# Mutating a helical minibinder against an aromatic compound catabolic protein

The surface covered by the binder was a patch of helix, strand and loop on an aromatic compound catabolic protein from Alcaligenaceae. It offered nonpolar side chains, accessible backbone groups and a few charges.

Target sequence: MTPENTLAQWLEDEQKLLASMPNGRLVGLLDKSKTATMTGMEVMQAVMHGELPNGPMAATCGYMLVALSPGEATLQGNPTESVMNVQGSVHGGWFASILDGAVGNAIHTMLPVGTGYTTLDLSVKMTRPIVPTAGARVRAIGKIIQVGRQIATAEGRIVGPDGKLYAHATTTCLIVTHAKK

Starting binder, 71 residues: GLEEVRAMIDAKLEEGRALGARAWYIQKELDEGTAKNPKAKRAEVKALKKRVRALYAEVRVLEEEERRLLQ

Co-folded model of the target and the binder:
Amino acid sequence: MTPENTLAQWLEDEQKLLASMPNGRLVGLLDKSKTATMTGMEVMQAVMHGELPNGPMAATCGYMLVALSPGEATLQGNPTESVMNVQGSVHGGWFASILDGAVGNAIHTMLPVGTGYTTLDLSVKMTRPIVPTAGARVRAIGKIIQVGRQIATAEGRIVGPDGKLYAHATTTCLIVTHAKK
Amino acid sequence: GLEEVRAMIDAKLEEGRALGARAWYIQKELDEGTAKNPKAKRAEVKALKKRVRALYAEVRVLEEEERRLLQ
Repeated sequence: MTPENTLAQWLEDEQKLLASMPNGRLVGLLDKSKTATMTGMEVMQAVMHGELPNGPMAATCGYMLVALSPGEATLQGNPTESVMNVQGSVHGGWFASILDGAVGNAIHTMLPVGTGYTTLDLSVKMTRPIVPTAGARVRAIGKIIQVGRQIATAEGRIVGPDGKLYAHATTTCLIVTHAKK
Repeated sequence: GLEEVRAMIDAKLEEGRALGARAWYIQKELDEGTAKNPKAKRAEVKALKKRVRALYAEVRVLEEEERRLLQ
């Protein structure tokens, strides 16, 4: 597919998801009483479909979940002028934010009921600058490398509709089991 | 002992992830309308999800034993 046709498909995917959400994208914190009985995949699917809130960082930075499979999560981002550095390209912190989401959500899809995770590190390499344009989109694709009992690792990359790599990352997360009474 | 309990935890977690992924892919076929035998596939998803939750409950019990062995 051409870059223009890819971007058009990505915009259509986004609009279909948004249209399917009865109250639009919810922003907020996860209700622990609701998520305590859900697997991580169930939580992530509920977030993607607007049944549970996505975190405030995703709203601030302008990205959303658009695809999930076991061990994989895709976020679609709309970097605008508001996330530019002083030279007029997208700030490295914006790349880090969407990649943190993608790799964390990929790990989250593999977590059993009663567990969560916390990020121990995130290493990001920016390989191609983004200059914001009207209607621009990129996708951050996170994939697990390994999910163990206490430690999970994942990698992520940002691609444009042109198929080019814009950044990549690795992460290590601690898996936390919630205590029983 | 401790090494045996830890190996059982690891094996059950690995099985849980594999069965959960299998249930997810079957559910995807059902959602897309491509499942060959939908009634049987829905029953399989239900059974897989039940087994996954049982595996995670078993891990919780083993984790309590591990804590006792570490004292």

All structures and effects were computed, by comparing predicted interfaces, rather than measured.

On helix 1 of the starting binder, W24 lay against target M41, L68, S69 and P70, with binder A21 and Y25 also meeting that proline. Binder R17 rested on target M110 and V147, and binder I9 and L13 on target R149. From helix 2, binder R53 and E66 formed salt bridges with target E42 and R149, respectively, while binder Y56 and R60 reached the target loop at P112 and V113.

## E64R

Under E64R, the predicted interface became neither appreciably stronger nor weaker. Neither glutamate nor arginine at this helix 2 position made steady contact with the target, which probably explains why reversing the charge was tolerated. Elsewhere, binder R53 lost its hydrogen bond to the backbone of target T37 and its salt bridge with target E42, at no evident cost. The starting design remained the running best.

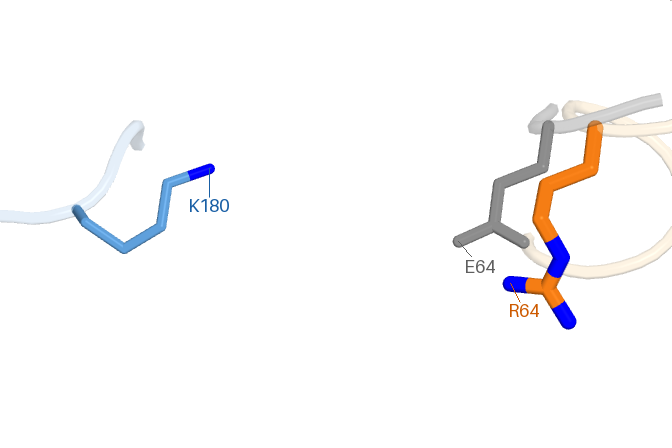
Binder E64R is shown with target K180, with the old side chain gray, the new one orange and the target residue blue. The close-ups each come from a single predicted structure, whose polar contacts are dashed; the description keeps to bonds found in a majority of the models.

## R60M

Mutant R60M was classed as roughly preserving predicted affinity. The arginine on helix 2 had hydrogen-bonded to the backbone of target V113, whereas methionine, whose side chain cannot donate such a bond, found no lasting partner. That bond therefore appeared to contribute little. The mutation was not kept.

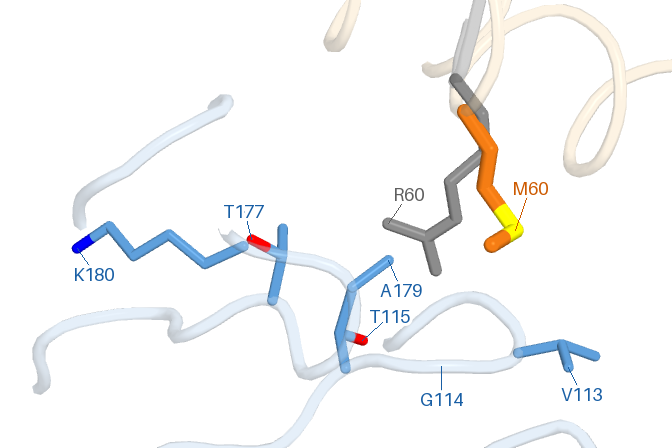
Binder R60M is shown with target V113, G114, T115, T177, A179 and K180.

## R17K and E63K

Together, R17K and E63K greatly weakened predicted binding. Binder R17 had lain against target M110 and V147 and hydrogen-bonded to the latter's backbone, while binder E63 on helix 2 had only grazed target R149 and T177. The mutant could not be placed reliably on the target, leaving its contacts unknown. Lysine may have lacked the reach and bonding geometry of arginine at position 17, or been repelled by target R149 at position 63. The effects could not be separated, and both mutations were dropped.

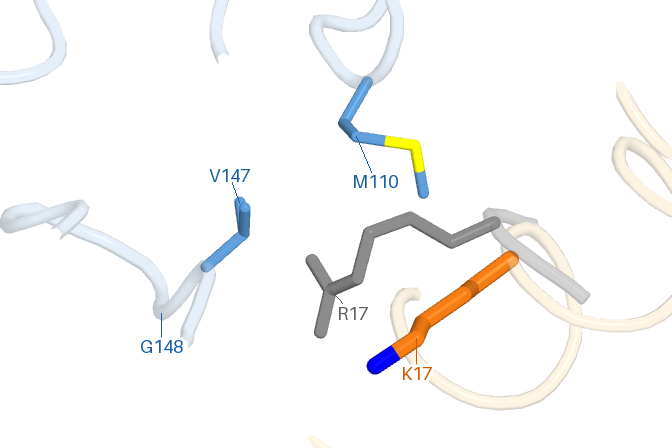
Binder R17K is laid onto the earlier design's pose beside target M110, V147 and G148.

## W24F and E29A

Once W24F and E29A were introduced, the design became a tighter binder in the prediction. Binder F24 retained the tryptophan's contacts with target M41, S69 and P70, though not with L68. Position 29, also on helix 1, had no consistent target contact as either glutamate or alanine. The smaller ring may have fitted this largely nonpolar patch more comfortably, and alanine may have stabilized the helix, but neither mutation was tested alone. The double mutant became the running best.

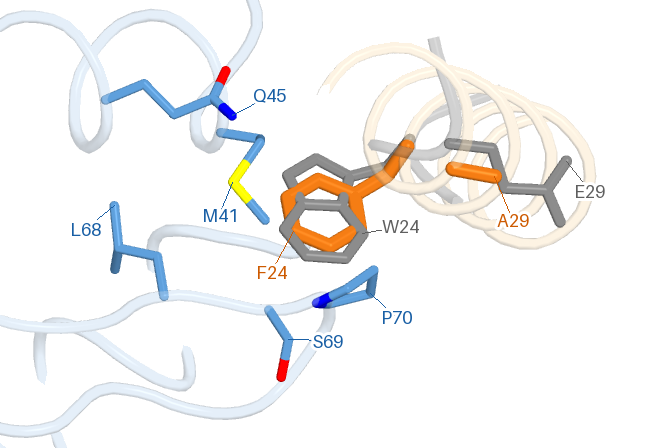
Binder W24F and E29A are shown with target M41, Q45, L68, S69 and P70.

## D10N

The D10N change seemed to hurt predicted binding badly. Both aspartate and asparagine at this helix 1 position only brushed target R149. However, the salt bridge that binder E63 made with that arginine in the running best disappeared. Removing a nearby negative charge may have unsettled the charge pairing around target R149, even with so little direct contact. Binder D10 was retained.

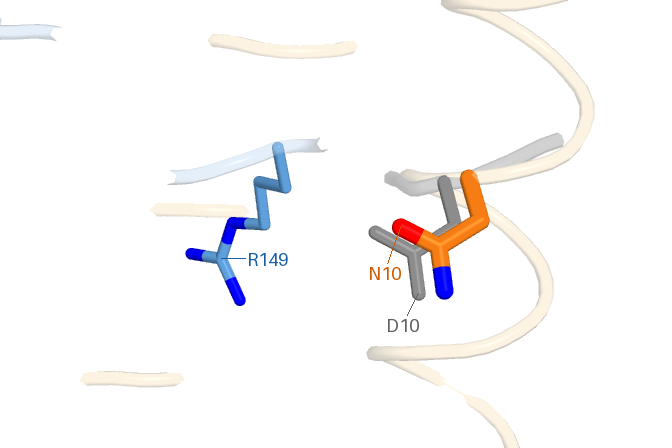
Binder D10N is shown with target R149.

## F24S and R60S

Were F24S and R60S adopted, the target was expected to be held far more weakly. Binder F24 had covered target M41, S69 and P70, whereas binder R60 made only glancing contact with target V113, G114 and K180. No dependable bound arrangement emerged for the mutant. Because R60M had been tolerated earlier, replacing the ring with a small polar serine was the likelier cause, although this pair did not isolate it. Neither mutation was kept.

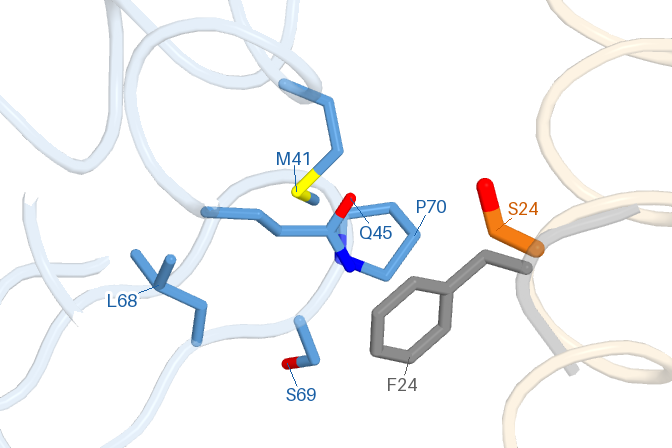
Binder F24S is laid onto the earlier design's pose with target M41, Q45, L68, S69 and P70.

## I9L and F24I

Under I9L and F24I, the modelled interface became much weaker. Binder I9 had leaned on target R149, and binder F24 on target M41, S69 and P70, but the mutant's position on the target was uncertain. Both replacements were still hydrophobic, which suggested that shape mattered at one or both sites. Branched isoleucine, for example, cannot present the flat face of a ring. The running best was unchanged.

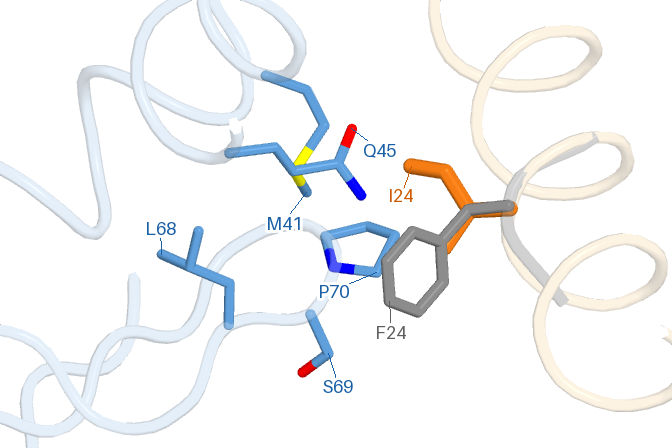
Binder F24I is overlaid on the earlier design's pose near target M41, Q45, L68, S69 and P70.

## R17V and E66D

The mutant carrying R17V and E66D was classed as sharply lowering predicted affinity. Binder R17 had contacted target M110 and V147, and binder E66 on helix 2 had paired with target R149. No trustworthy complex was obtained afterwards. Valine cannot reproduce the arginine side chain's hydrogen bond to the target backbone, and aspartate holds its charge one carbon closer to the helix than glutamate. Either shortening could have been responsible, and both were discarded.

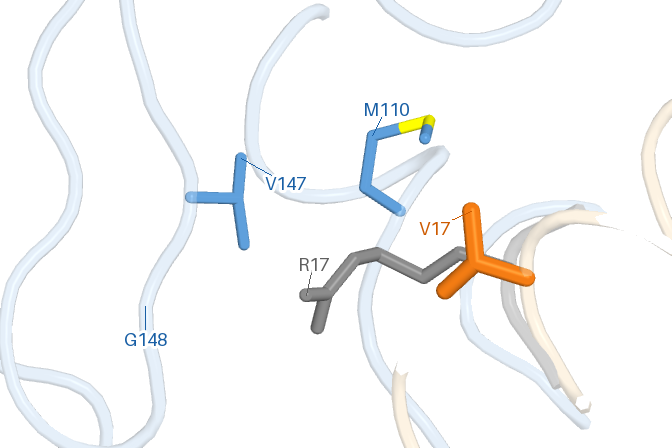
Binder R17V is overlaid on the earlier design's pose with target M110, V147 and G148.

## G20E

G20E strengthened predicted binding to the target. Glycine at this helix 1 position had made no steady contact, whereas glutamate lay against target T39 and hydrogen-bonded to it. Binder F24 also gained contact with target Q45, while binder R17 stopped packing against target V147 but kept its bond to that backbone.

The new contacts, perhaps aided by glutamate's greater preference for helices, apparently outweighed the nearby like charge of target E42. G20E joined W24F and E29A in the running best.

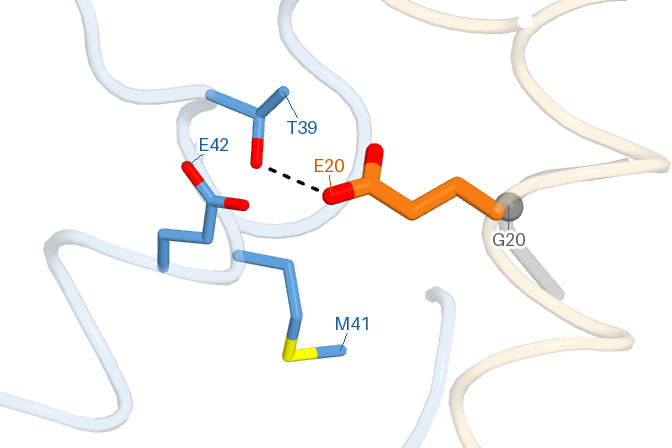
Binder G20E is shown with target T39, M41 and E42.

## F24L and R53V

Once F24L and R53V were introduced, the design was predicted to be a far weaker binder. In the running best, binder F24 spanned target M41, Q45, L68, S69 and P70, and binder R53 bonded to the backbone of target T37 and paired with target E42. The mutant had no well-defined placement. Leucine removed the aromatic ring, and valine removed a positive charge that may have eased repulsion between binder E20 and target E42. Their separate costs were unknown, and neither was carried forward.

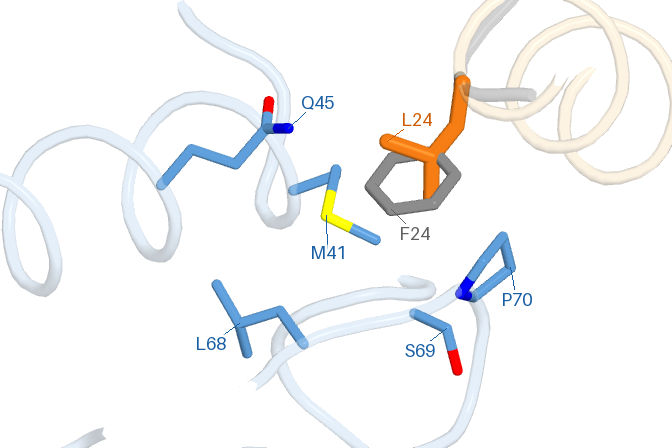
Binder F24L is placed on the earlier design's pose beside target M41, Q45, L68, S69 and P70.

## F24M

The F24M change seemed to do severe harm to computed binding. Methionine still reached target M41, L68, S69 and P70, but not Q45, and binder Y25 lost its contact with target P70. This single mutation isolated position 24 and suggested that a flexible chain could touch much the same patch without seating the helix as well as a rigid ring. Binder F24 stayed.

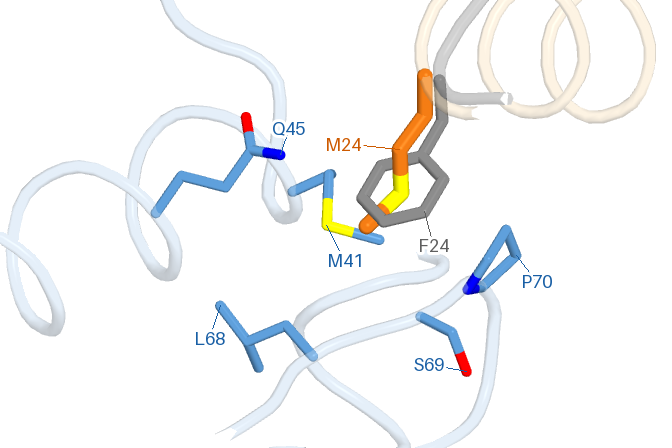
Binder F24M is shown with target M41, Q45, L68, S69 and P70.

## R17F

Had R17F been adopted, the predicted hold on the target would have been far weaker. The arginine had combined packing against target M110 with a hydrogen bond to the backbone of target V147. The mutant's contacts could not be established, but phenylalanine offers bulk without a side-chain hydrogen-bond donor. The site therefore appeared to favor arginine's long chain and broad bonding tip, consistent with the earlier double mutants containing lysine or valine there. Binder R17 was kept.

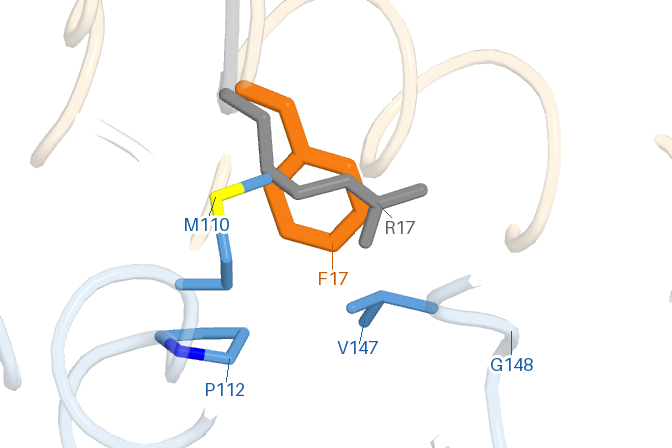
Binder R17F is laid onto the earlier design's pose with target M110, P112, V147 and G148.

## E20D and A21V

Under E20D and A21V, the computed interface became much weaker. The shorter aspartate lost the hydrogen bond and packing with target T39 and merely skimmed target T39 and M41. Valine contacted target P70, as alanine had. Binder F24 lost target Q45, and a new salt bridge between binder K49 and target E42 did not compensate. Reduced reach at position 20, crowding at position 21, or both may have shifted helix 1. The running best stood.

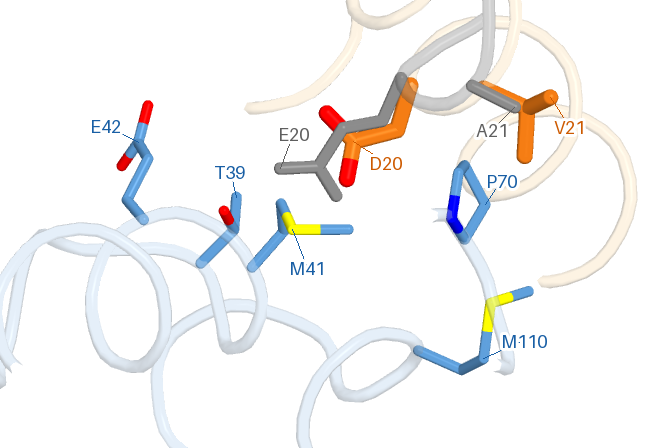
Binder E20D and A21V are shown with target T39, M41, E42, P70 and M110.

## E63Q

Mutant E63Q was predicted to be strongly affinity-lowering. The glutamate's salt bridge with target R149 gave way to a faint contact between glutamine and target T177. Binder D10 now paired with target R149 and binder R6 packed against it, while binder R60 moved its hydrogen bond from the backbone of target V113 to that of H178. Since glutamine is similar in size to glutamate, the missing charge was the probable cause, and these rearrangements did not make up for it. The mutation was dropped.

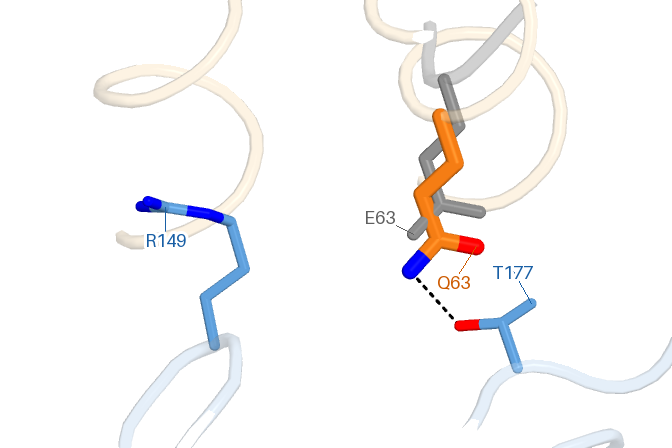
Binder E63Q is shown with target R149 and T177.

## L13K

L13K greatly weakened modelled binding. The leucine on helix 1 had nestled against target P112 and R149, and the lysine mutant yielded no reliable binding position. A positive charge was probably ill suited to a nonpolar contact beside a target arginine. Binder L13 was retained.

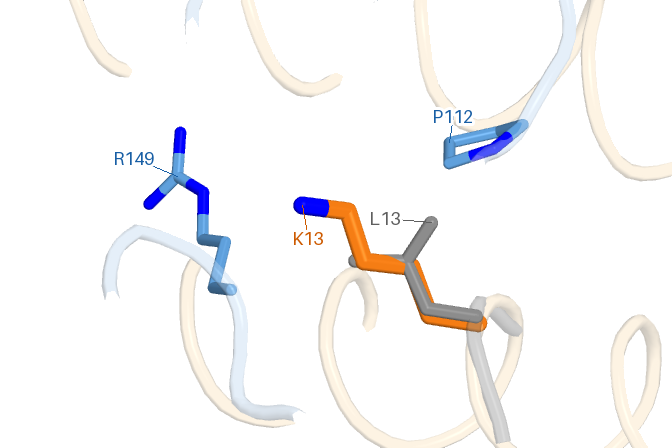
Binder L13K is overlaid on the earlier design's pose beside target P112 and R149.

## The design carrying G20E, W24F and E29A

The best design overall combined G20E, W24F and E29A. Its interface was predicted with confidence, and it was expected to bind better than the starting design.

Final sequence: GLEEVRAMIDAKLEEGRALEARAFYIQKALDEGTAKNPKAKRAEVKALKKRVRALYAEVRVLEEEERRLLQ

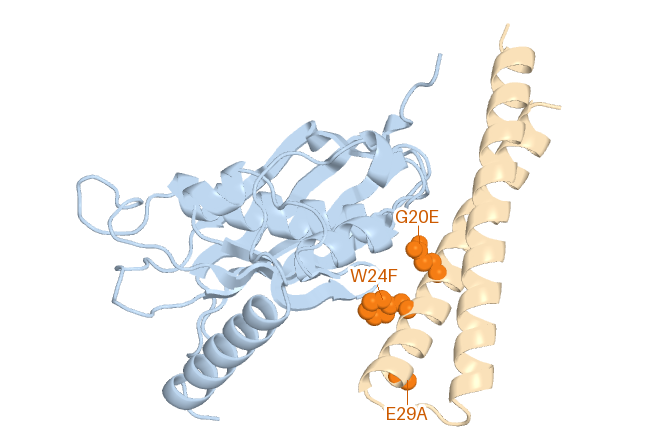
The whole final complex is shown with the target pale blue, the binder pale orange and the side chains changed by G20E, W24F and E29A as orange spheres.

## What the predictions favored

On helix 1, the predictions favored phenylalanine at binder position 24, against the target patch around M41 and P70. Methionine was far poorer, as were double mutants containing serine, isoleucine or leucine there. They also favored arginine at position 17, reaching target M110 and the V147 backbone, and glutamate at position 20, long enough to bond with target T39.

Around target R149, the preferred arrangement combined nonpolar packing from binder L13 with negative charges at binder D10 and E63. Binder I9 and E66 also contacted this arginine, but, like binder A21 and R53 elsewhere, were changed only alongside other mutations, so their individual importance remained uncertain. Binder positions 60 and 64 each tolerated the one substitution tested alone.

The changes to avoid, according to the predictions, were removing the ring at binder position 24, replacing the arginine at 17, neutralizing the acids at 10 or 63, and putting a positive charge at 13.